# Substitutions at an antibody interface with IalB

The surface that the binder covers is made mostly of β-strands, bordered by loops and part of a helix, and it mixes hydrophobic side chains with a few charged ones. It belongs to the invasion associated locus B (IalB) protein of Falsiroseomonas stagni, and the sequence used may be a single domain of that protein. The binder is an antibody Fv. All structures and changes in binding described here are computational predictions, not measurements.

Target sequence: MVSVLRDVRDQRRLAASVLLPLGIGVREAVPLLVDERYLASIPIETCLPMGCTLSIAMPAELVEVLRRGSVMKFLVLSLDGQTVPINLPIDGIADALRRITG

Starting heavy and light chains: VH: EVQLLESGGGVVQPGGSLRLSCAASGFTFSDYEMNWVRQAPGRGLEWVSAISGSGGFTYYADSVKGRFTISRDNSKNTLYLQMNSLRAEDTAVYYCAKAERIKIGGGYFYYIVYWGQGTLVTVSS VL: DIVMTQSPLSLPVTPGEPASISCRSSQSLLLSNGNSILDWYLQKPGQSPQLLIYLNSKRFSGVPDRFSGSGSGTDFTLKISRVEAEDVGVYYCMQSNYLSPTFGQGTRLEIK

Structure prediction before any mutation:
């Protein structure tokens, strides 16, 4: 699940809050890809009963890429050490962006 | 001072195996991505493989995938490359390389900074 | 895999004159902050490679300011404002926008 919010400290900035499933390795930063392009490795902030959270800064250029892209992919480690892709549909991000930005 | 010392190179026949080691010192080994990069004699650089600081993520060039295995032992500050099913085109100097990490916009980016002196692998019949 | 194409492959230069090396990627190199994951290395004769420029335009510590990197999208350039004899060697660009980094073929800079 992805939520897009204005940064409370700077209302001109956007951030995405991502909720990943429980039962993943948390020591390593999570590689993030959009349409197979590697963007960064994002550290997990915390794990809650509903999942593990991370936050992605969204400068204008990334916002435009996400508006045009179709899949956000996170590479997580399973508890047995296997790399597992988690694909999040960008359609949900596009809807969230429309609600915030108009 | 970062120091990387490769060992385990040698001459092997096609289809054979070798295991390379890289002894690391001068930094907290488990915090950093490590890489293998090779250079065939008289040729350019070719990235081979990378492994994350904890060892959880491993990555391979298509040319070696399925034949090479990168690993690390963080208790011994040592990086390894197991090379199986060796081919003539694997002949190269193999460099151990340490990446640095920079944080931009809440994400980490990695770039190779420190290189060992290399160890020569020769695959010939 | 992203193919990195350097030109020229051989670059004879008179000392004191500028030099320019081009690196072109087969696909656009995109970062979340608008920068590109493109690095430049120099391999001097008989030595291991050394980092010159990272993230397209950032000089690594100890690298002289006569070296500069620029570019975006698919086209990147390393410039040396005044070539010195110690700059001889092979220059490589490298991208890390995919999980499988790739190098250019190298540009051999020589004093003529």
């Amino acid at each position: 699940m992805v939520s897009v919010l204005r940064d409370v400290r700077d209302q001109r900035r956007l951030a995405a809050s991502v909720l990943l499933p429980l039962g993943i390795g948390v020591r390593e930063a999570v590689p993030l890809l959009v349409d197979e392009r590697y963007l960064a490795s994002i550290p997990i902030e915390t794990c809650l009963p509903m999942g593990c959270t991370l936050s992605i800064a969204m400068p204008a250029e990334l916002v435009e890429v996400l508006r045009r892209g179709s899949v956000m992919k996170f590479l997580v480690l399973s508890l047995d050490g296997q790399t597992v892709p988690i694909n999040l549909p960008i359609d949900g991000i596009a809807d969230a962006l429309r609600r915030i930005t108009g | 001072e970062v120091q990387l010392l490769e060992s385990g190179g040698g001459v092997v026949q096609p289809g054979g195996s070798l295991r390379l080691s890289c002894a690391a010192s001068g930094f907290t080994f488990s915090d950093y991505e490590m890489n293998w990069v090779r250079q065939a004699p008289g040729r350019g650089l070719e990235w081979v493989s990378a492994i994350s600081g904890s060892g959880g993520f491993t990555y391979y060039a298509d040319s070696v995938k399925g034949r090479f295995t990168i690993s690390r032992d963080n208790s011994k500050n040592t990086l390894y490359l197991q090379m199986n099913s060796l081919r003539a085109e694997d002949t190269a100097v193999y460099y151990c390389a340490k990446a640095e990490r920079i944080k931009i916009g809440g994400g980490y980016f990695y770039y190779i900074v420190y290189w060992g002196q290399g160890t020569l692998v020769t695959v010939s019949s | 895999d992203i193919v990195m194409t350097q030109s020229p492959l051989s670059l004879p230069v008179t000392p004191g004159e500028p030099a320019s090396i081009s690196c072109r990627s087969s696909q656009s190199l995109l970062l979340s902050n608008g920068n590109s994951i493109l690095d430049w290395y120099l391999q001097k004769p008989g030595q291991s490679p050394q980092l010159l420029i990272y993230l397209n335009s950032k000089r690594f510590s100890g690298v002289p300011d006569r070296f500069s990197g620029s570019g975006s999208g698919t086209d990147f350039t390393l410039k040396i404002s005044r070539v010195e004899a110690e700059d001889v060697g092979v220059y490589y660009c490298m991208q890390s926008n995919y999980l499988s980094p790739t190098f250019g073929q190298g540009t051999r800079l020589e004093i003529k």

Residues are numbered sequentially along each chain, without an antibody numbering scheme. At the start, the heavy-chain CDR-H2 loop meets target E28 and a neighbouring hydrophobic patch, while CDR-H3 and the light-chain CDR-L3 lie along the target strand containing Y38 and S41. Light-chain CDR-L1 reaches the helix bearing target E61 and V65. Each round modifies the incumbent, the best design so far, and is compared with it.

## 1. Heavy-chain F57L

Heavy-chain F57L ranks lower than the starting design, which remains the incumbent. In CDR-H2, the phenylalanine ring rests against target E28, P31, L75, V76, L77 and T83. Leucine keeps E28, P31 and L77 but loses the rest. Although still hydrophobic, it is probably too small to cover the patch.

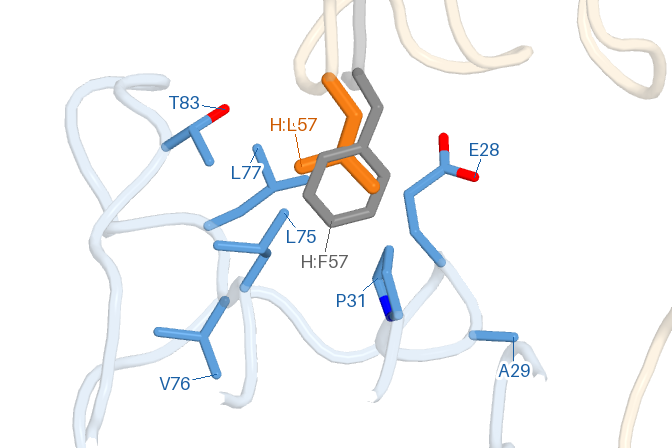
Heavy-chain F57L near target P31, L75 and L77, with the old side chain in gray, the new one in orange and target residues in blue. Each close-up shows one of several predicted models, with close polar atoms joined by dashes; the description keeps to bonds found in a majority of the models.

## 2. Heavy-chain G53T

Heavy-chain G53T leaves the ranking about level and is not kept. Glycine and threonine both merely graze target E28, so the added side chain finds little to do. Elsewhere, light-chain L30 loses contact with target E61, at no evident cost.

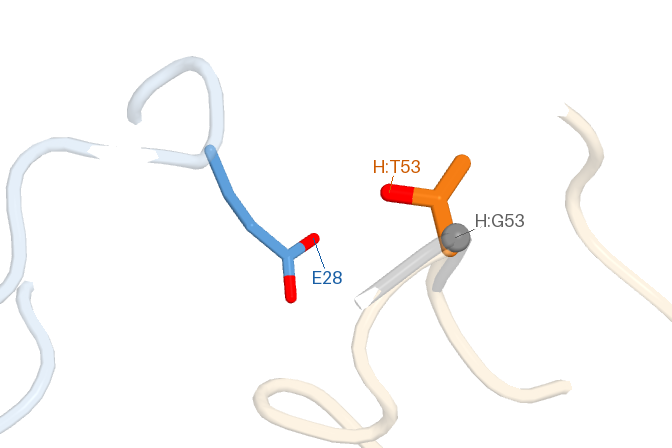
Heavy-chain G53T beside target E28.

## 3. Heavy-chain unchanged, light-chain L30P

With light-chain L30P, predicted binding is essentially unchanged, and the incumbent stands. This CDR-L1 leucine lies against target E61 and V65, whereas proline meets target R37. Either the new contact compensates or the helix contacts contribute little.

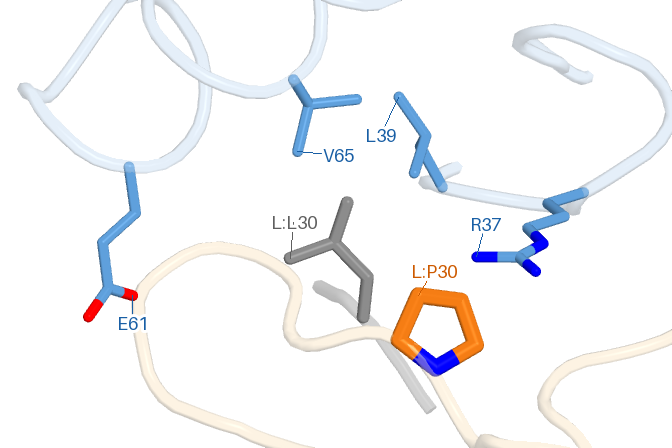
Light-chain L30P with target R37, E61 and V65.

## 4. Heavy-chain G56R

Heavy-chain G56R comes out far behind in the prediction and is discarded. The glycine sits lightly against target E28, L77, G81 and T83, and the variant cannot be placed reliably on the target. Arginine might seem a natural partner for E28, but this turn of CDR-H2 may lack room for it or need glycine's backbone freedom.

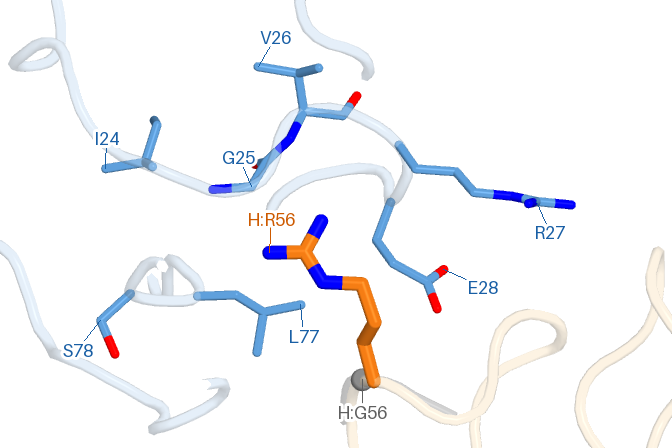
Heavy-chain G56R, laid onto the earlier design's pose, near target R27, E28 and L77.

## 5. Light-chain L30Y

Light-chain L30Y ranks alongside the incumbent and does not replace it. Tyrosine gives up the leucine's contacts with target E61 and V65 and only brushes target R37. Since proline is tolerated too, those helix contacts appear dispensable.

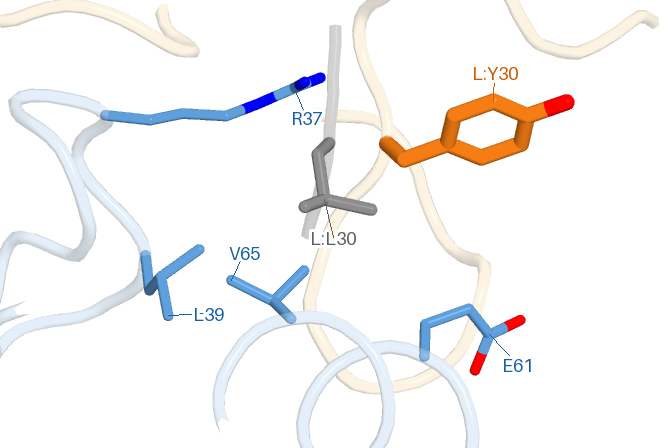
Light-chain L30Y with target R37, E61 and V65.

## 6. Heavy-chain Y110V

Predicted binding is much weaker with heavy-chain Y110V, which is dropped. The tyrosine makes only glancing contact with target Y38 and S41, yet the valine variant has no dependable pose. Such slight contacts do not explain the loss; the ring may instead support the shape of CDR-H3.

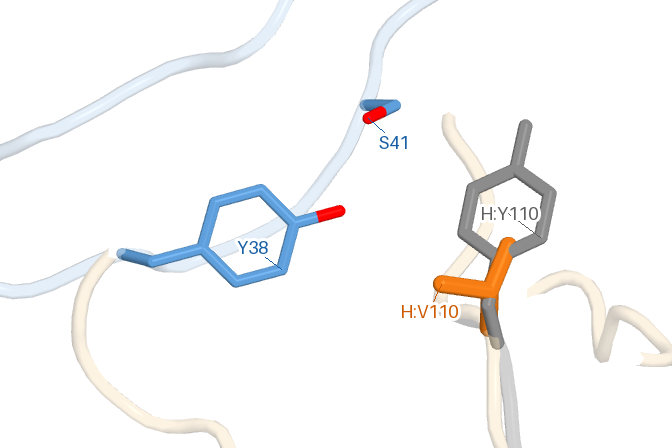
Heavy-chain Y110V, laid onto the earlier design's pose, near target Y38 and S41.

## 7. Heavy-chain S52N

Heavy-chain S52N ranks far lower and is set aside. The serine hydrogen-bonds to target E28, and with asparagine the binding pose becomes uncertain. An amide can also donate a hydrogen bond, so the likely requirement is a short side chain that places its donor precisely.

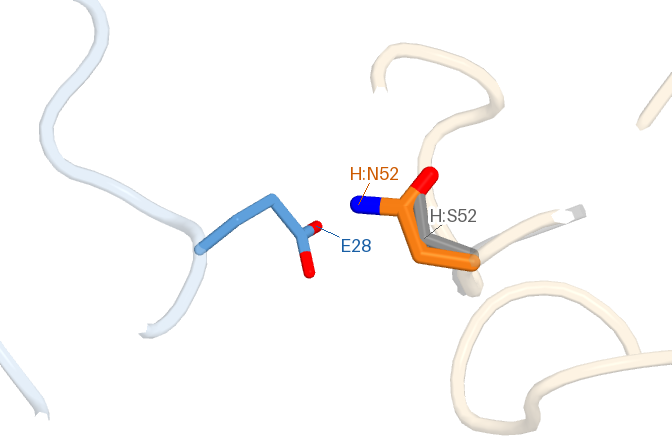
Heavy-chain S52N beside target E28.

## 8. Light-chain N33E

Light-chain N33E comes out ahead in the prediction and becomes the incumbent. The CDR-L1 asparagine only skims target P59, and glutamate has no consistent target contact. Direct contacts therefore do not account for the gain, which could reflect a change in loop shape or charge.

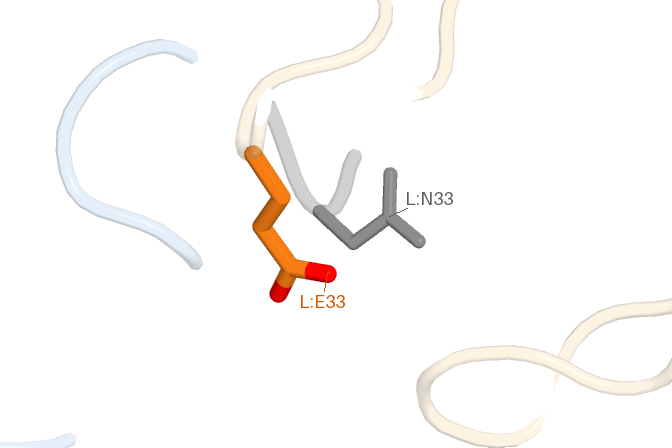
Light-chain N33E, with the old binder laid onto the new pose and no target residue close enough to be drawn.

## 9. Light-chain S32V and N97L

Together, light-chain S32V and N97L rank far below the incumbent, and neither is kept. Beforehand, S32 rests on target P59, and the backbone of N97 hydrogen-bonds to that of target Y38. The variant yields no trustworthy pose. Replacing polar side chains with hydrophobic ones may disturb either loop, but the effects cannot be separated.

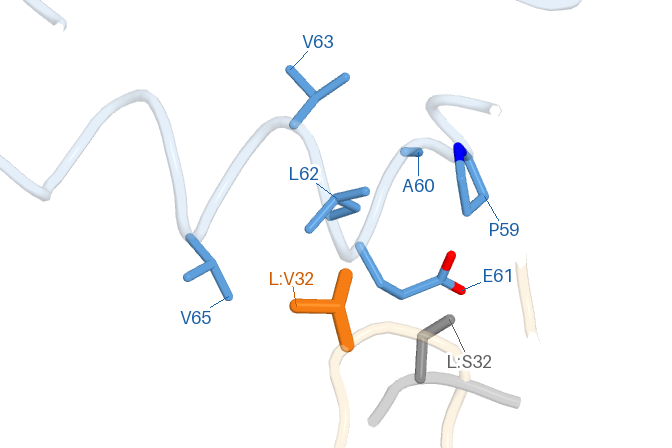
Light-chain S32V near target P59, E61 and L62.

## 10. Heavy-chain S54G and G107M

Predicted binding is stronger with heavy-chain S54G and G107M, and both pass into the new incumbent. Position 54 loses its side-chain interactions with target E28 but retains the backbone hydrogen bond. In CDR-H3, G107 has only marginal contact with target A40, S41 and I42, whereas methionine settles against A40, I42 and I56. Heavy-chain Y108 also gains packing against target S41. A flexible, nonpolar side chain suits this hydrophobic site and plausibly contributes, although neither substitution is tested alone.

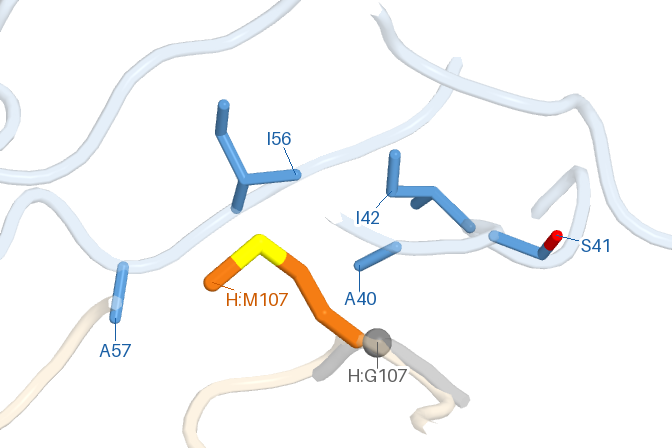
Heavy-chain G107M against target A40, I42 and I56.

## 11. Heavy-chain S52R and light-chain Y98D

The pairing of heavy-chain S52R with light-chain Y98D falls behind in the prediction, so the incumbent holds. Arginine hydrogen-bonds to target S41, abandoning the serine's partner, E28. Aspartate loses the tyrosine's packing against target R37 and, despite its complementary charge, only grazes target Y38.

The incumbent's backbone hydrogen bonds from heavy-chain G56 to target E28 and from heavy-chain G105 to target A57 also disappear, as does the contact of heavy-chain M107 with target I56. The result fits a need for a short side chain at heavy-chain position 52, but either substitution could be responsible.

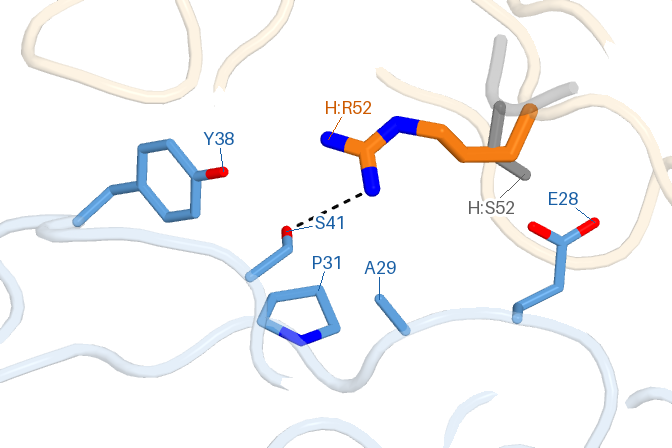
Heavy-chain S52R with target E28, Y38 and S41.

## 12. Heavy-chain F57L

Applied to the current incumbent, heavy-chain F57L again ranks lower and is not adopted. Of the phenylalanine's partners, leucine now retains only target P31 and T83. The surviving contacts differ from those in round 1, but both results suggest incomplete coverage of the patch.

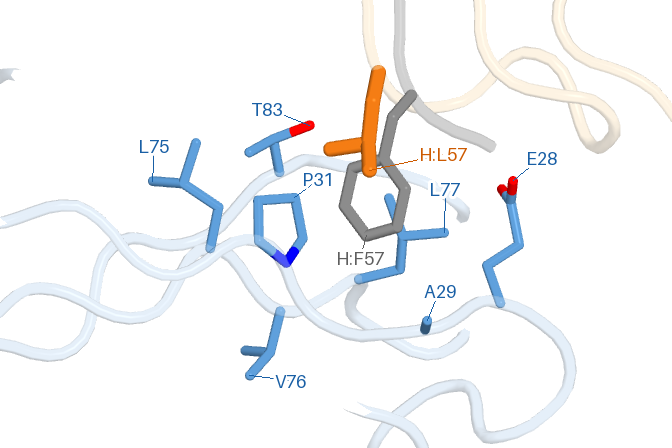
Heavy-chain F57L near target P31, L77 and T83.

## 13. Heavy-chain M107H

Heavy-chain M107H weakens predicted binding, and methionine stays. Histidine preserves the contacts with target A40, I42 and I56, and it also touches target A57 and hydrogen-bonds to its backbone. However, heavy-chain G105 loses its own backbone bond to A57. The new bond thus appears to be an exchange, and a rigid, polar ring may suit these nonpolar neighbours less well.

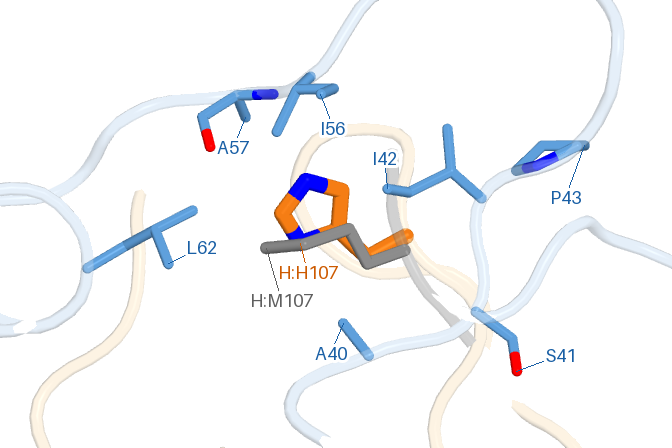
Heavy-chain M107H with target A40, I42, I56 and A57.

## 14. Heavy-chain G53N

The ranking hardly moves with heavy-chain G53N, and glycine is retained. Like threonine earlier, asparagine stays at the fringe of target E28. This position seems to accept modest polar side chains without benefiting from them.

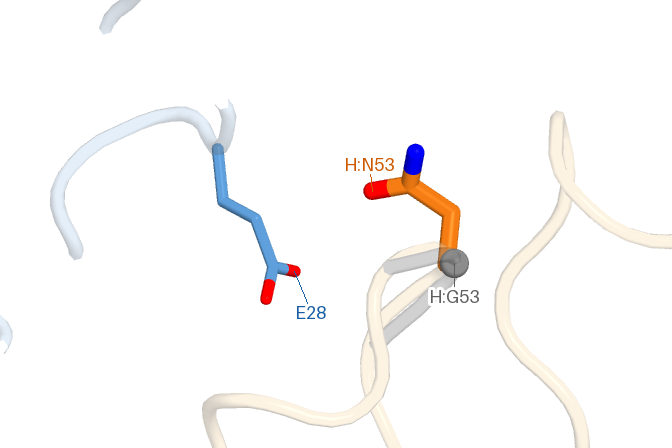
Heavy-chain G53N beside target E28.

## 15. Light-chain L99A

Light-chain L99A comes out roughly even with the incumbent and is not carried forward. The CDR-L3 leucine leans on target Y38, while alanine has only faint contact with R37 and Y38. The leucine's packing apparently adds little.

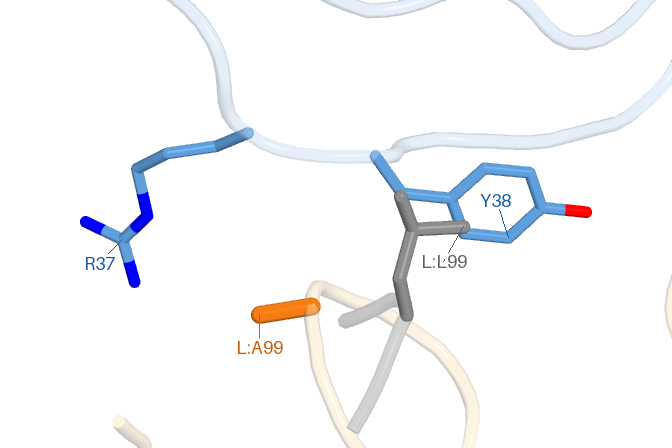
Light-chain L99A near target R37 and Y38, with the old binder laid onto the new pose.

## 16. Heavy-chain F57N

Heavy-chain F57N ranks below the incumbent, so phenylalanine remains. Asparagine reaches only target P31, losing the other contacts, including those with L75, V76 and L77. Together with the leucine results, this suggests that the patch favors a broad nonpolar surface.

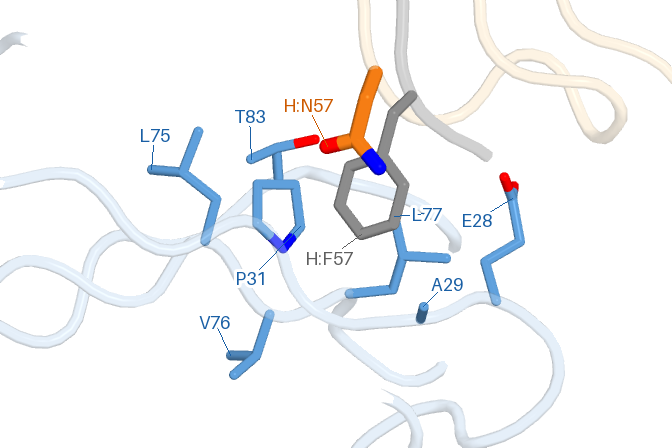
Heavy-chain F57N near target P31, L75 and L77.

## 17. Light-chain I37K

Light-chain I37K ranks higher and takes over as the incumbent. The CDR-L1 isoleucine has no persistent target contact, while the longer lysine just reaches target Y38 and L39. Elsewhere, the backbone of heavy-chain G55 gains a hydrogen bond to target E28. The lysine's own contacts are slight, so the benefit may come indirectly, through a small adjustment of the pose.

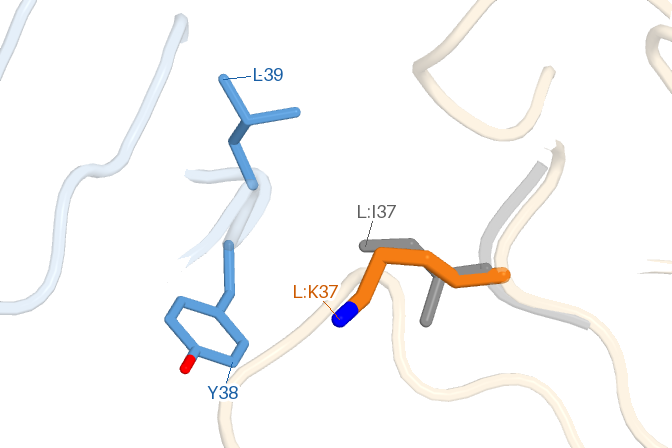
Light-chain I37K near target Y38 and L39.

## 18. Light-chain S32L and N97S

Light-chain S32L and N97S together leave predicted binding about the same, and the incumbent is unchanged. Serine 32, which by now rests on target E61, gives way to a leucine that meets target P59 and L62. Serine at position 97 preserves the backbone bond to target Y38. A hydrophobic residue at position 32 is therefore tolerable in this context, although that does not establish which substitution causes the loss in round 9.

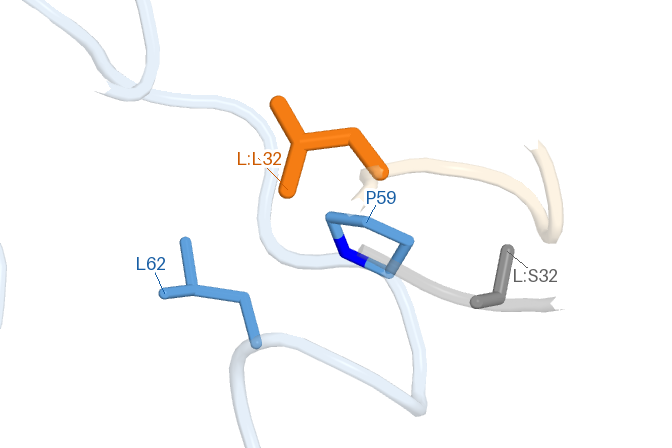
Light-chain S32L near target P59 and L62, with the old binder laid onto the new pose.

## The resulting design

The best design is the incumbent from round 17, carrying heavy-chain S54G and G107M with light-chain N33E and I37K. It ranks far higher than the starting design, and its interface is predicted with moderate confidence.

Final heavy and light chains: VH: EVQLLESGGGVVQPGGSLRLSCAASGFTFSDYEMNWVRQAPGRGLEWVSAISGGGGFTYYADSVKGRFTISRDNSKNTLYLQMNSLRAEDTAVYYCAKAERIKIGGMYFYYIVYWGQGTLVTVSS VL: DIVMTQSPLSLPVTPGEPASISCRSSQSLLLSEGNSKLDWYLQKPGQSPQLLIYLNSKRFSGVPDRFSGSGSGTDFTLKISRVEAEDVGVYYCMQSNYLSPTFGQGTRLEIK

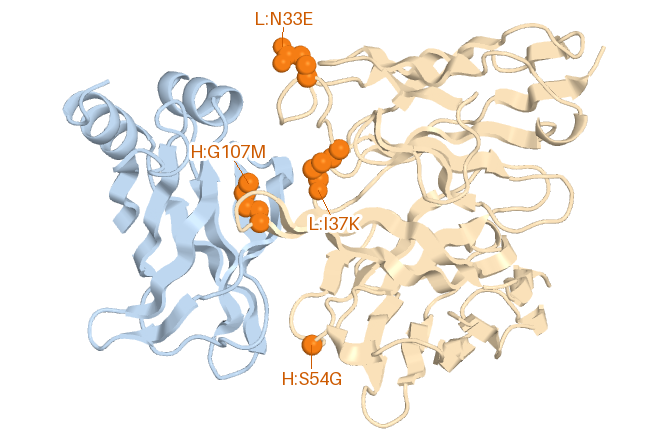
The whole final complex, with the target in pale blue, the binder in pale orange and side chains that differ from the start as orange spheres.

## What the target wants from a binder

The predictions favor a compact CDR-H2 around target E28, with hydrogen bonds from heavy-chain S52 and the backbones of G54, G55 and G56. Beside it, the patch formed by target P31, L75, V76, L77 and T83 is best covered by the aromatic ring of heavy-chain F57. At target A40, I42 and I56, the flexible, nonpolar methionine at heavy-chain position 107 is preferred to histidine.

Backbone pairing also carries the modelled interface, joining heavy-chain Y108 to target S41, heavy-chain G105 to target A57, and light-chain position 97 to target Y38. Light-chain E33 and K37 are favored despite little or no direct contact, while heavy-chain position 53 and light-chain positions 30 and 99 tolerate the replacements tried.

The predictions argue against enlarging heavy-chain S52 or G56, shrinking heavy-chain F57 or Y110, and combining light-chain S32V with N97L. They also caution against treating a lightly contacting residue as free to change, since some of the largest predicted losses arise at such positions.